Student: The binder covers a patch made mostly of beta strands on the head-tail adaptor protein from Sphingobium.

The target is: MKSVVALRLNRRVTILRRAEARDPTYNTVQVEWVPLGSVWAEVRDLLPSRAERVAEAVDLAQRPSRVRMRYRTDVDTTKRLSWDGRTFLIVSGPAELGNREGIELVAEELSTVGQEP

The starting minibinder is: SLAELAKLYSPKEFEEIVELLKRLDEETLREVVELIKNDPDIRKDFLRFMKEIGVPNASLLSREEFRRIVLDFIEDVREMRAAQ

Co-folded model of the target and the binder:
């Protein structure tokens, strides 16, 4: 199988990792999302297939994005992505592209998948 | 090289990012200058990147993590430029 390689890197994406900060006054743990990296990525809004549109008309308001970037090993579903002031949950991936040439993720904007810290 | 960066931005723009820029070593600052000095679009991209990194939770980044993120930005822009 030939490698899939031509990435059209068109958007600057920040990768976020979860961090915990302790508030000693209230004895609580605050979850914060801090930068892990910033990369050019190929971001493409996915449209549901014709079958998916017919079967899940209510879900057509959801707009997952396909995100492809150069290969790295520190991105998975425990991370989040941010671009254009919007935060995205990684719902699928990483899937390797080619022979360690890239990774593919699927992301959904946080407001469409529910509210989380 | 902070002085060179100060000349590439307005005083207000520079004030927004100078404290983060001070966390970088001189070699990294020189690489940033070389990246942005002749490209106004990348200059704008770098400013936006630094402001995004400068959100309050960036204080949880170690100095090494921050430097790595800036170096990643530089390398990624160079690779994007080469692919064009």

What meets that patch?

Tutor: The binder's fourth and fifth helices and the loop between them. All structures and outcomes here are computed predictions, with no experiment behind them.

Student: What does the replacement I53L do?

Tutor: Predicted binding is reduced. I53, in helix 4, rests against the target's P35, and with leucine the binder cannot be placed reliably. The two side chains are equal in size but branch differently, so shape may matter here.

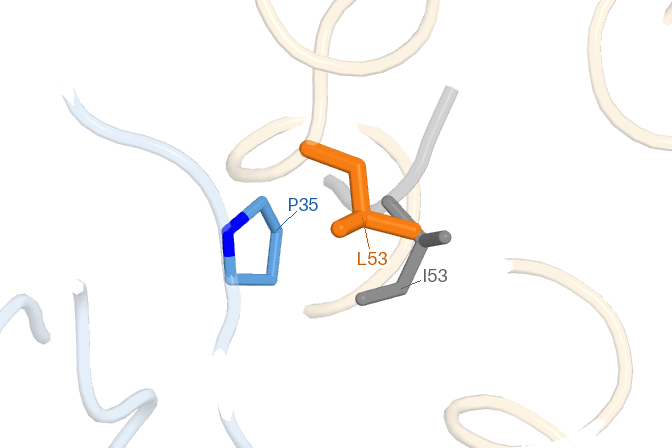
I53L beside the target's P35, with the old side chain gray, the new one orange and target residues blue. Each close-up shows one of several predicted models, with close polar atoms joined by dashes; only those that persist from model to model count as bonds in the text.

Student: And E52S/N57S/D76E?

Tutor: This is a poorer predicted binder, with an uncertain pose. Originally, E52 grazes the target's T14 and N57 lies against its V34. D76, in helix 5, forms salt bridges with the target's R12 and R70 and a hydrogen bond to its W40 backbone. Glutamate may be too long for that network, but the replacements cannot be separated.

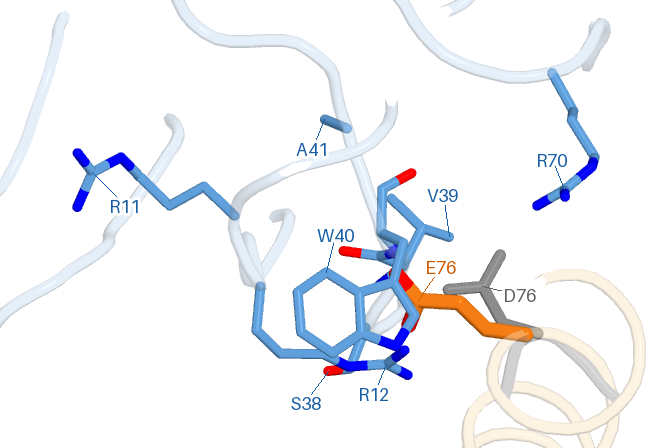
D76E overlaid on the earlier pose, near the target's R12, W40 and R70.

Student: How does E65H fare?

Tutor: The predicted effect is negative. E65, in helix 5, pairs with the target's positively charged R17. Histidine has no negative charge to offer, which probably explains why no clear pose emerges.

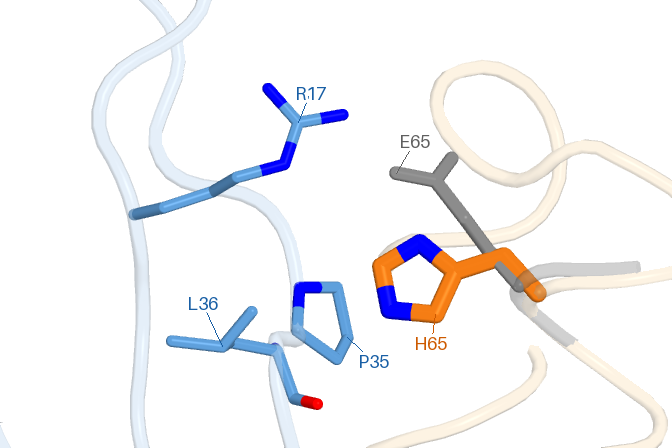
E65H overlaid on the earlier pose, near the target's R17, P35 and L36.

Student: What about D76P?

Tutor: Predicted affinity decreases, and the placement becomes unreliable. Proline removes the carboxylate that engages the target's R12 and R70, and it tends to disrupt helices. Either could be responsible.

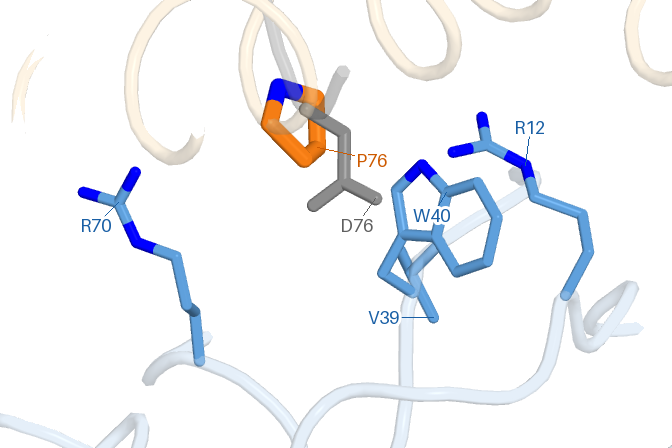
D76P with the target's R12, V39, W40 and R70.

Student: And D45V/L61W/D76V?

Tutor: It is less likely to bind, by the model, and has no dependable pose. Before, D45 only brushes the target's W40, while L61 in the loop leans on its V34. Tryptophan might crowd that spot, and valine cannot make D76's salt bridges, but neither is isolated.

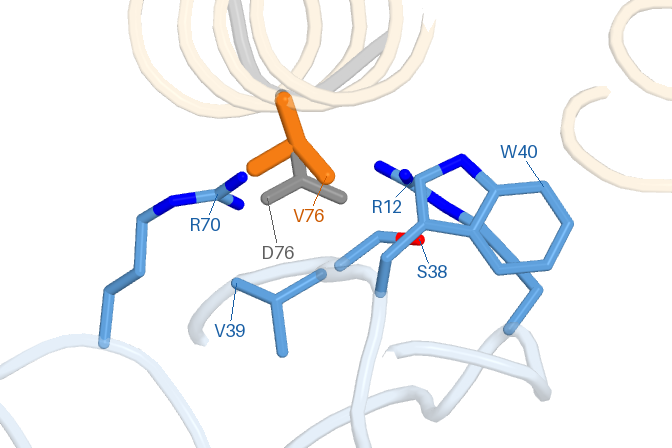
D76V overlaid on the earlier pose, near the target's R12, W40 and R70.

Student: What happens with L60A?

Tutor: Predicted binding is reduced. From the loop, L60 covers the target's E32 and V34. Alanine probably buries too little of that surface, and the model can no longer position the binder with confidence.

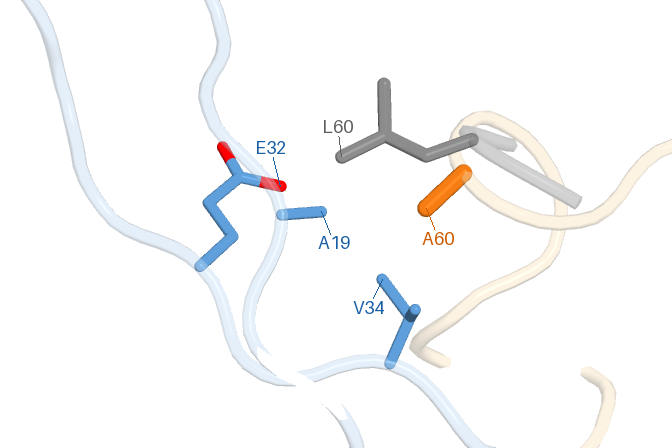
L60A overlaid on the earlier pose, near the target's A19, E32 and V34.

Student: How about I69V/F73L/D76E?

Tutor: The predicted effect is negative, and the pose is unresolved. In helix 5, I69 lies across the target's P35, L36 and G37, and F73 against its R12. Smaller side chains could loosen that packing, though the longer acid at 76 may also contribute.

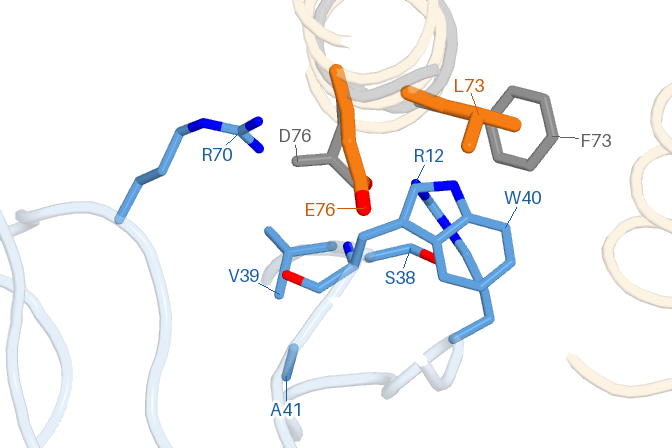
D76E and F73L overlaid on the earlier pose, near the target's R12, S38 and R70.

Student: And E52R/F73V/M80Q?

Tutor: That gives a poorer predicted binder with no clear placement. It reverses the charge near the target's T14, removes the ring beside its R12, and puts a polar group where M80 meets its hydrophobic L9 and W40. Any of these might hurt.

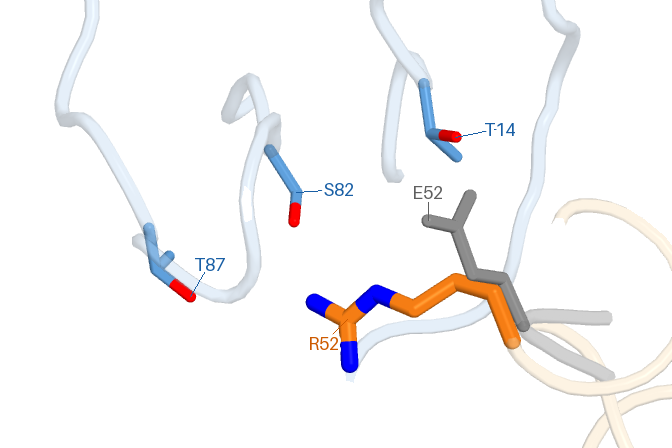
E52R overlaid on the earlier pose, near the target's T14, S82 and T87.

Student: What does D76Y/V77Y/M80V give?

Tutor: Predicted affinity decreases, and the model finds no convincing arrangement. Two bulky rings replace D76 and V77, which only skims the target's R12, while valine shortens M80's reach toward the target's L9 and W40. Lost charge pairing is one plausible cause.

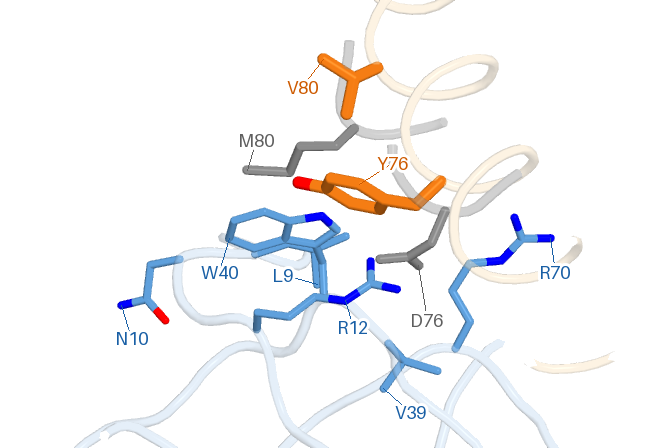
D76Y and M80V with the target's L9, R12, W40 and R70.

Student: And F49M/N57W/I69Y?

Tutor: By the model, this design is less likely to bind. F49 normally sits against the target's S38, N57 against its V34, and I69 along its P35 to G37. The new pose is too uncertain to show whether the larger rings at 57 and 69 crowd that strand.

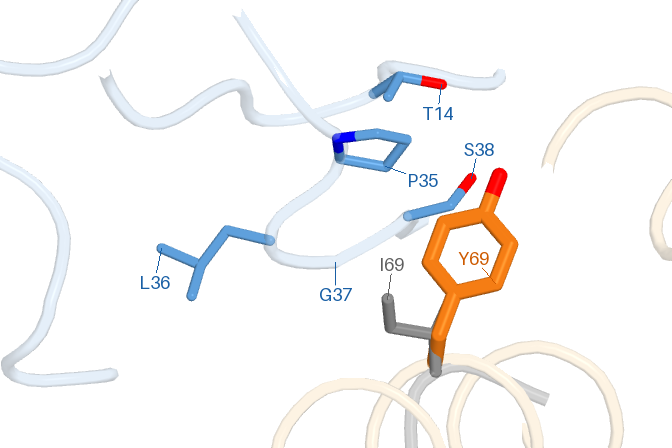
I69Y with the target's T14, P35, L36, G37 and S38.

Student: What about E52Q?

Tutor: Predicted binding is improved, making this the best design so far. Where glutamate hardly reaches the target's T14, glutamine nestles against it and hydrogen-bonds to both T14 and S82. A neutral amide can donate as well as accept hydrogen bonds, which likely suits those hydroxyl-bearing residues. The binder's F49 also gains contact with the target's P35.

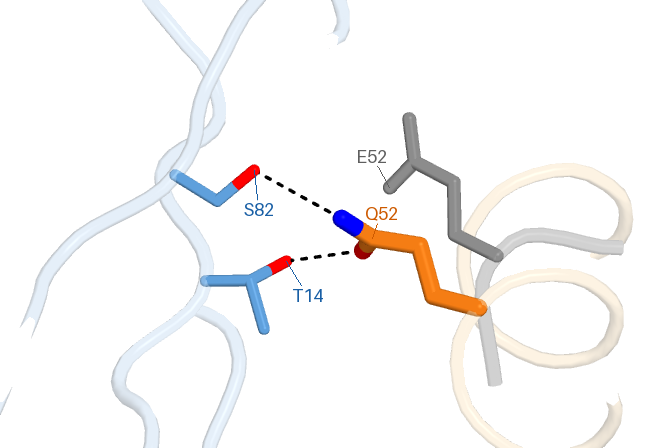
E52Q with the target's T14 and S82.

Student: With Q52 kept, what does I42F/D76F/M80F do?

Tutor: The predicted effect is strongly negative, and no reliable pose remains. I42 has no lasting target contact, so a ring there might disturb the binder's own packing. The other rings replace D76's charge pairing and M80's flexible fit against the target's L9 and W40.

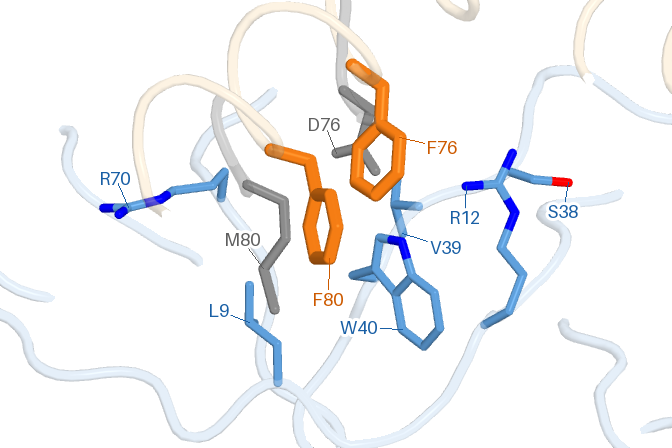
D76F and M80F with the target's L9, R12, W40 and R70.

Student: And P56N/N57G/D72E?

Tutor: Predicted affinity increases, so all three carry forward with Q52. The binder's D72 just grazes the target's L36, whereas the longer E72 forms a salt bridge with the target's R72. Position 56 makes no steady contact before or after. N57 has none by this stage, and G57 lightly touches the target's V34. The binder's L60 also gains the target's A19 and A21. The salt bridge is an appealing explanation, but a reshaped loop could matter too.

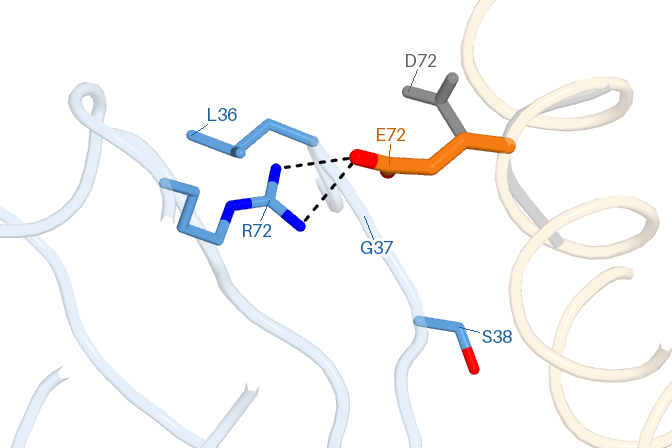
D72E with the target's L36, G37, S38 and R72.

Student: How does V18A/I53L/S59K compare with that design?

Tutor: It is a much poorer predicted binder. Positions 18, in helix 2, and 59, in the loop, stay clear of the target, and L53 meets the target's P35 as isoleucine does. These contacts do not explain the drop.

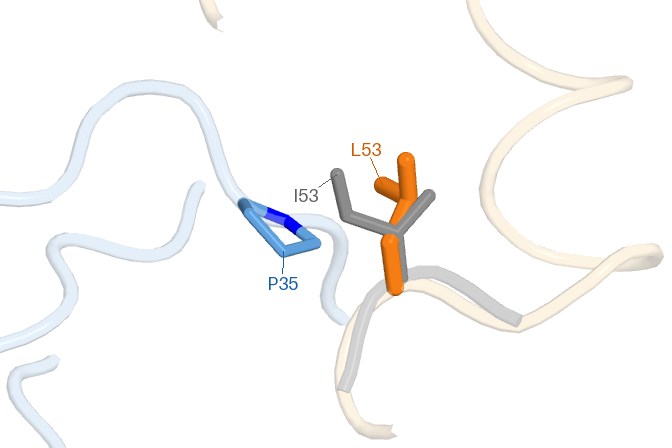
I53L beside the target's P35.

Student: And I53L alone, on the best design so far?

Tutor: Predicted binding is greatly reduced, so this replacement could account for the previous result. Leucine keeps the contact with the target's P35, but the binder's F49 loses the target's G37, and its E79 loses the target's R70. Different branching may alter how the helices sit.

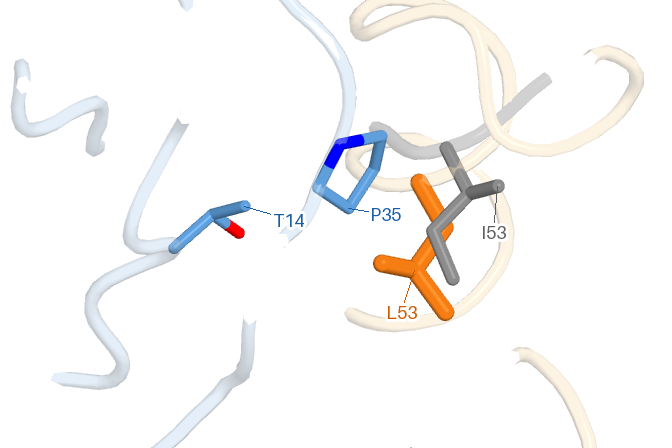
I53L near the target's T14 and P35, with the old binder overlaid on the new pose.

Student: What about F49M/I53L/F73W?

Tutor: The predicted effect is positive, and this becomes the best design so far. The binder shifts on the target. F49 spans the target's P35, G37 and S38, while M49 keeps only S38. F73 contacts the target's R12 and S38, while W73 merely brushes R12. L53 stays on the target's P35.

Elsewhere, the binder's D45 gains a salt bridge with the target's R12, plus a hydrogen bond and packing with its W40. Q52 stops resting on the target's T14, and L60 leaves its A19 and A21. Since leucine alone is unfavorable, M49, W73 or both presumably allow an arrangement that accommodates it.

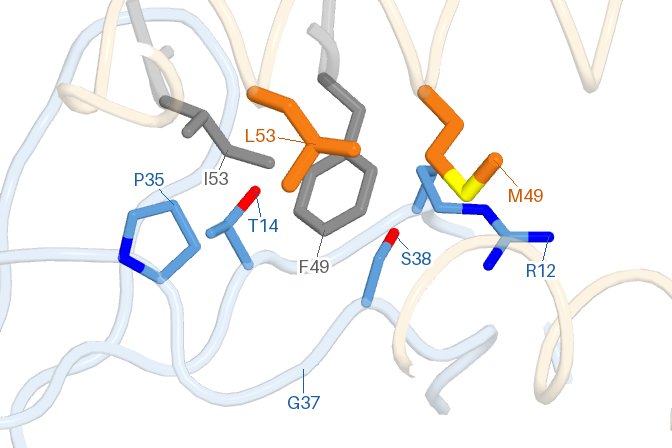
F49M and I53L with the target's R12, T14, P35, G37 and S38.

Student: From there, what does R23M/P40E/R81K do?

Tutor: Predicted affinity decreases sharply, and the pose becomes uncertain. These positions, in helices 2, 4 and 5, have no steady target contacts to lose. An effect on the binder's own fold is possible, but the contacts give no answer.

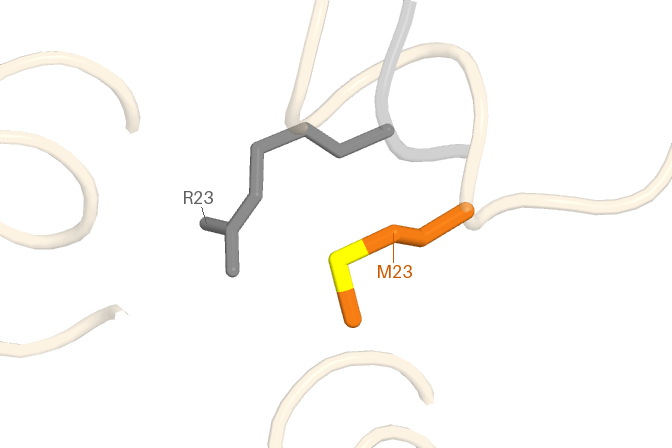
R23M, with no target residue close enough to be drawn.

Student: Which design is best overall?

Tutor: The one carrying F49M/E52Q/I53L/P56N/N57G/D72E/F73W. It is a far better predicted binder than the start, with a confidently modelled interface.

Its sequence is: SLAELAKLYSPKEFEEIVELLKRLDEETLREVVELIKNDPDIRKDFLRMMKQLGVNGASLLSREEFRRIVLEWIEDVREMRAAQ

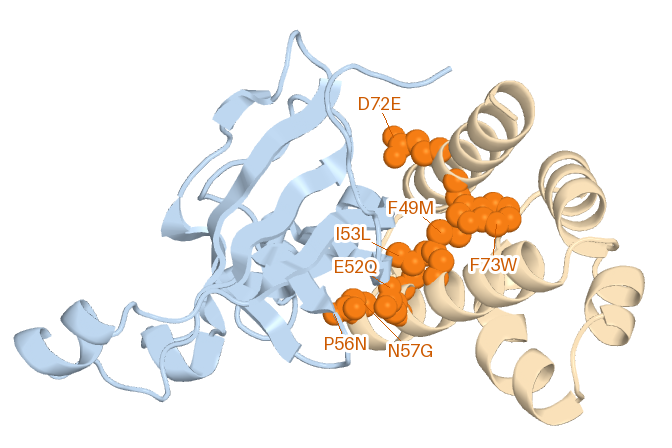
The final complex, with the target pale blue, the binder pale orange and side chains that differ from the start as orange spheres.

Student: So what does this target want from a binder?

Tutor: The predictions favor a hydrophobic center with polar partners around it. The binder's L53, L60, L61 and I69 cover the target's strand from E32 to G37, with M49 beside its S38. Acids face the target's arginines: D45 pairs with R12, E65 with R17, and D76 with R70. The binder's R48 lies against the target's R12, and R68 hydrogen-bonds to the backbone of the target's L36.

Neutral amides in helix 4 supply further hydrogen bonds. In the final pose, Q52 bonds to the backbone of the target's R12, while N56 bonds to its S82 and rests on its T14 and L16.

The predictions argue against shrinking L60 to alanine, swapping E65 for histidine, or replacing D76. Every design that changes D76 fares worse, although only proline is tested alone. They favor leucine at 53 only alongside M49 and W73, so that position is best judged together with the residues around it.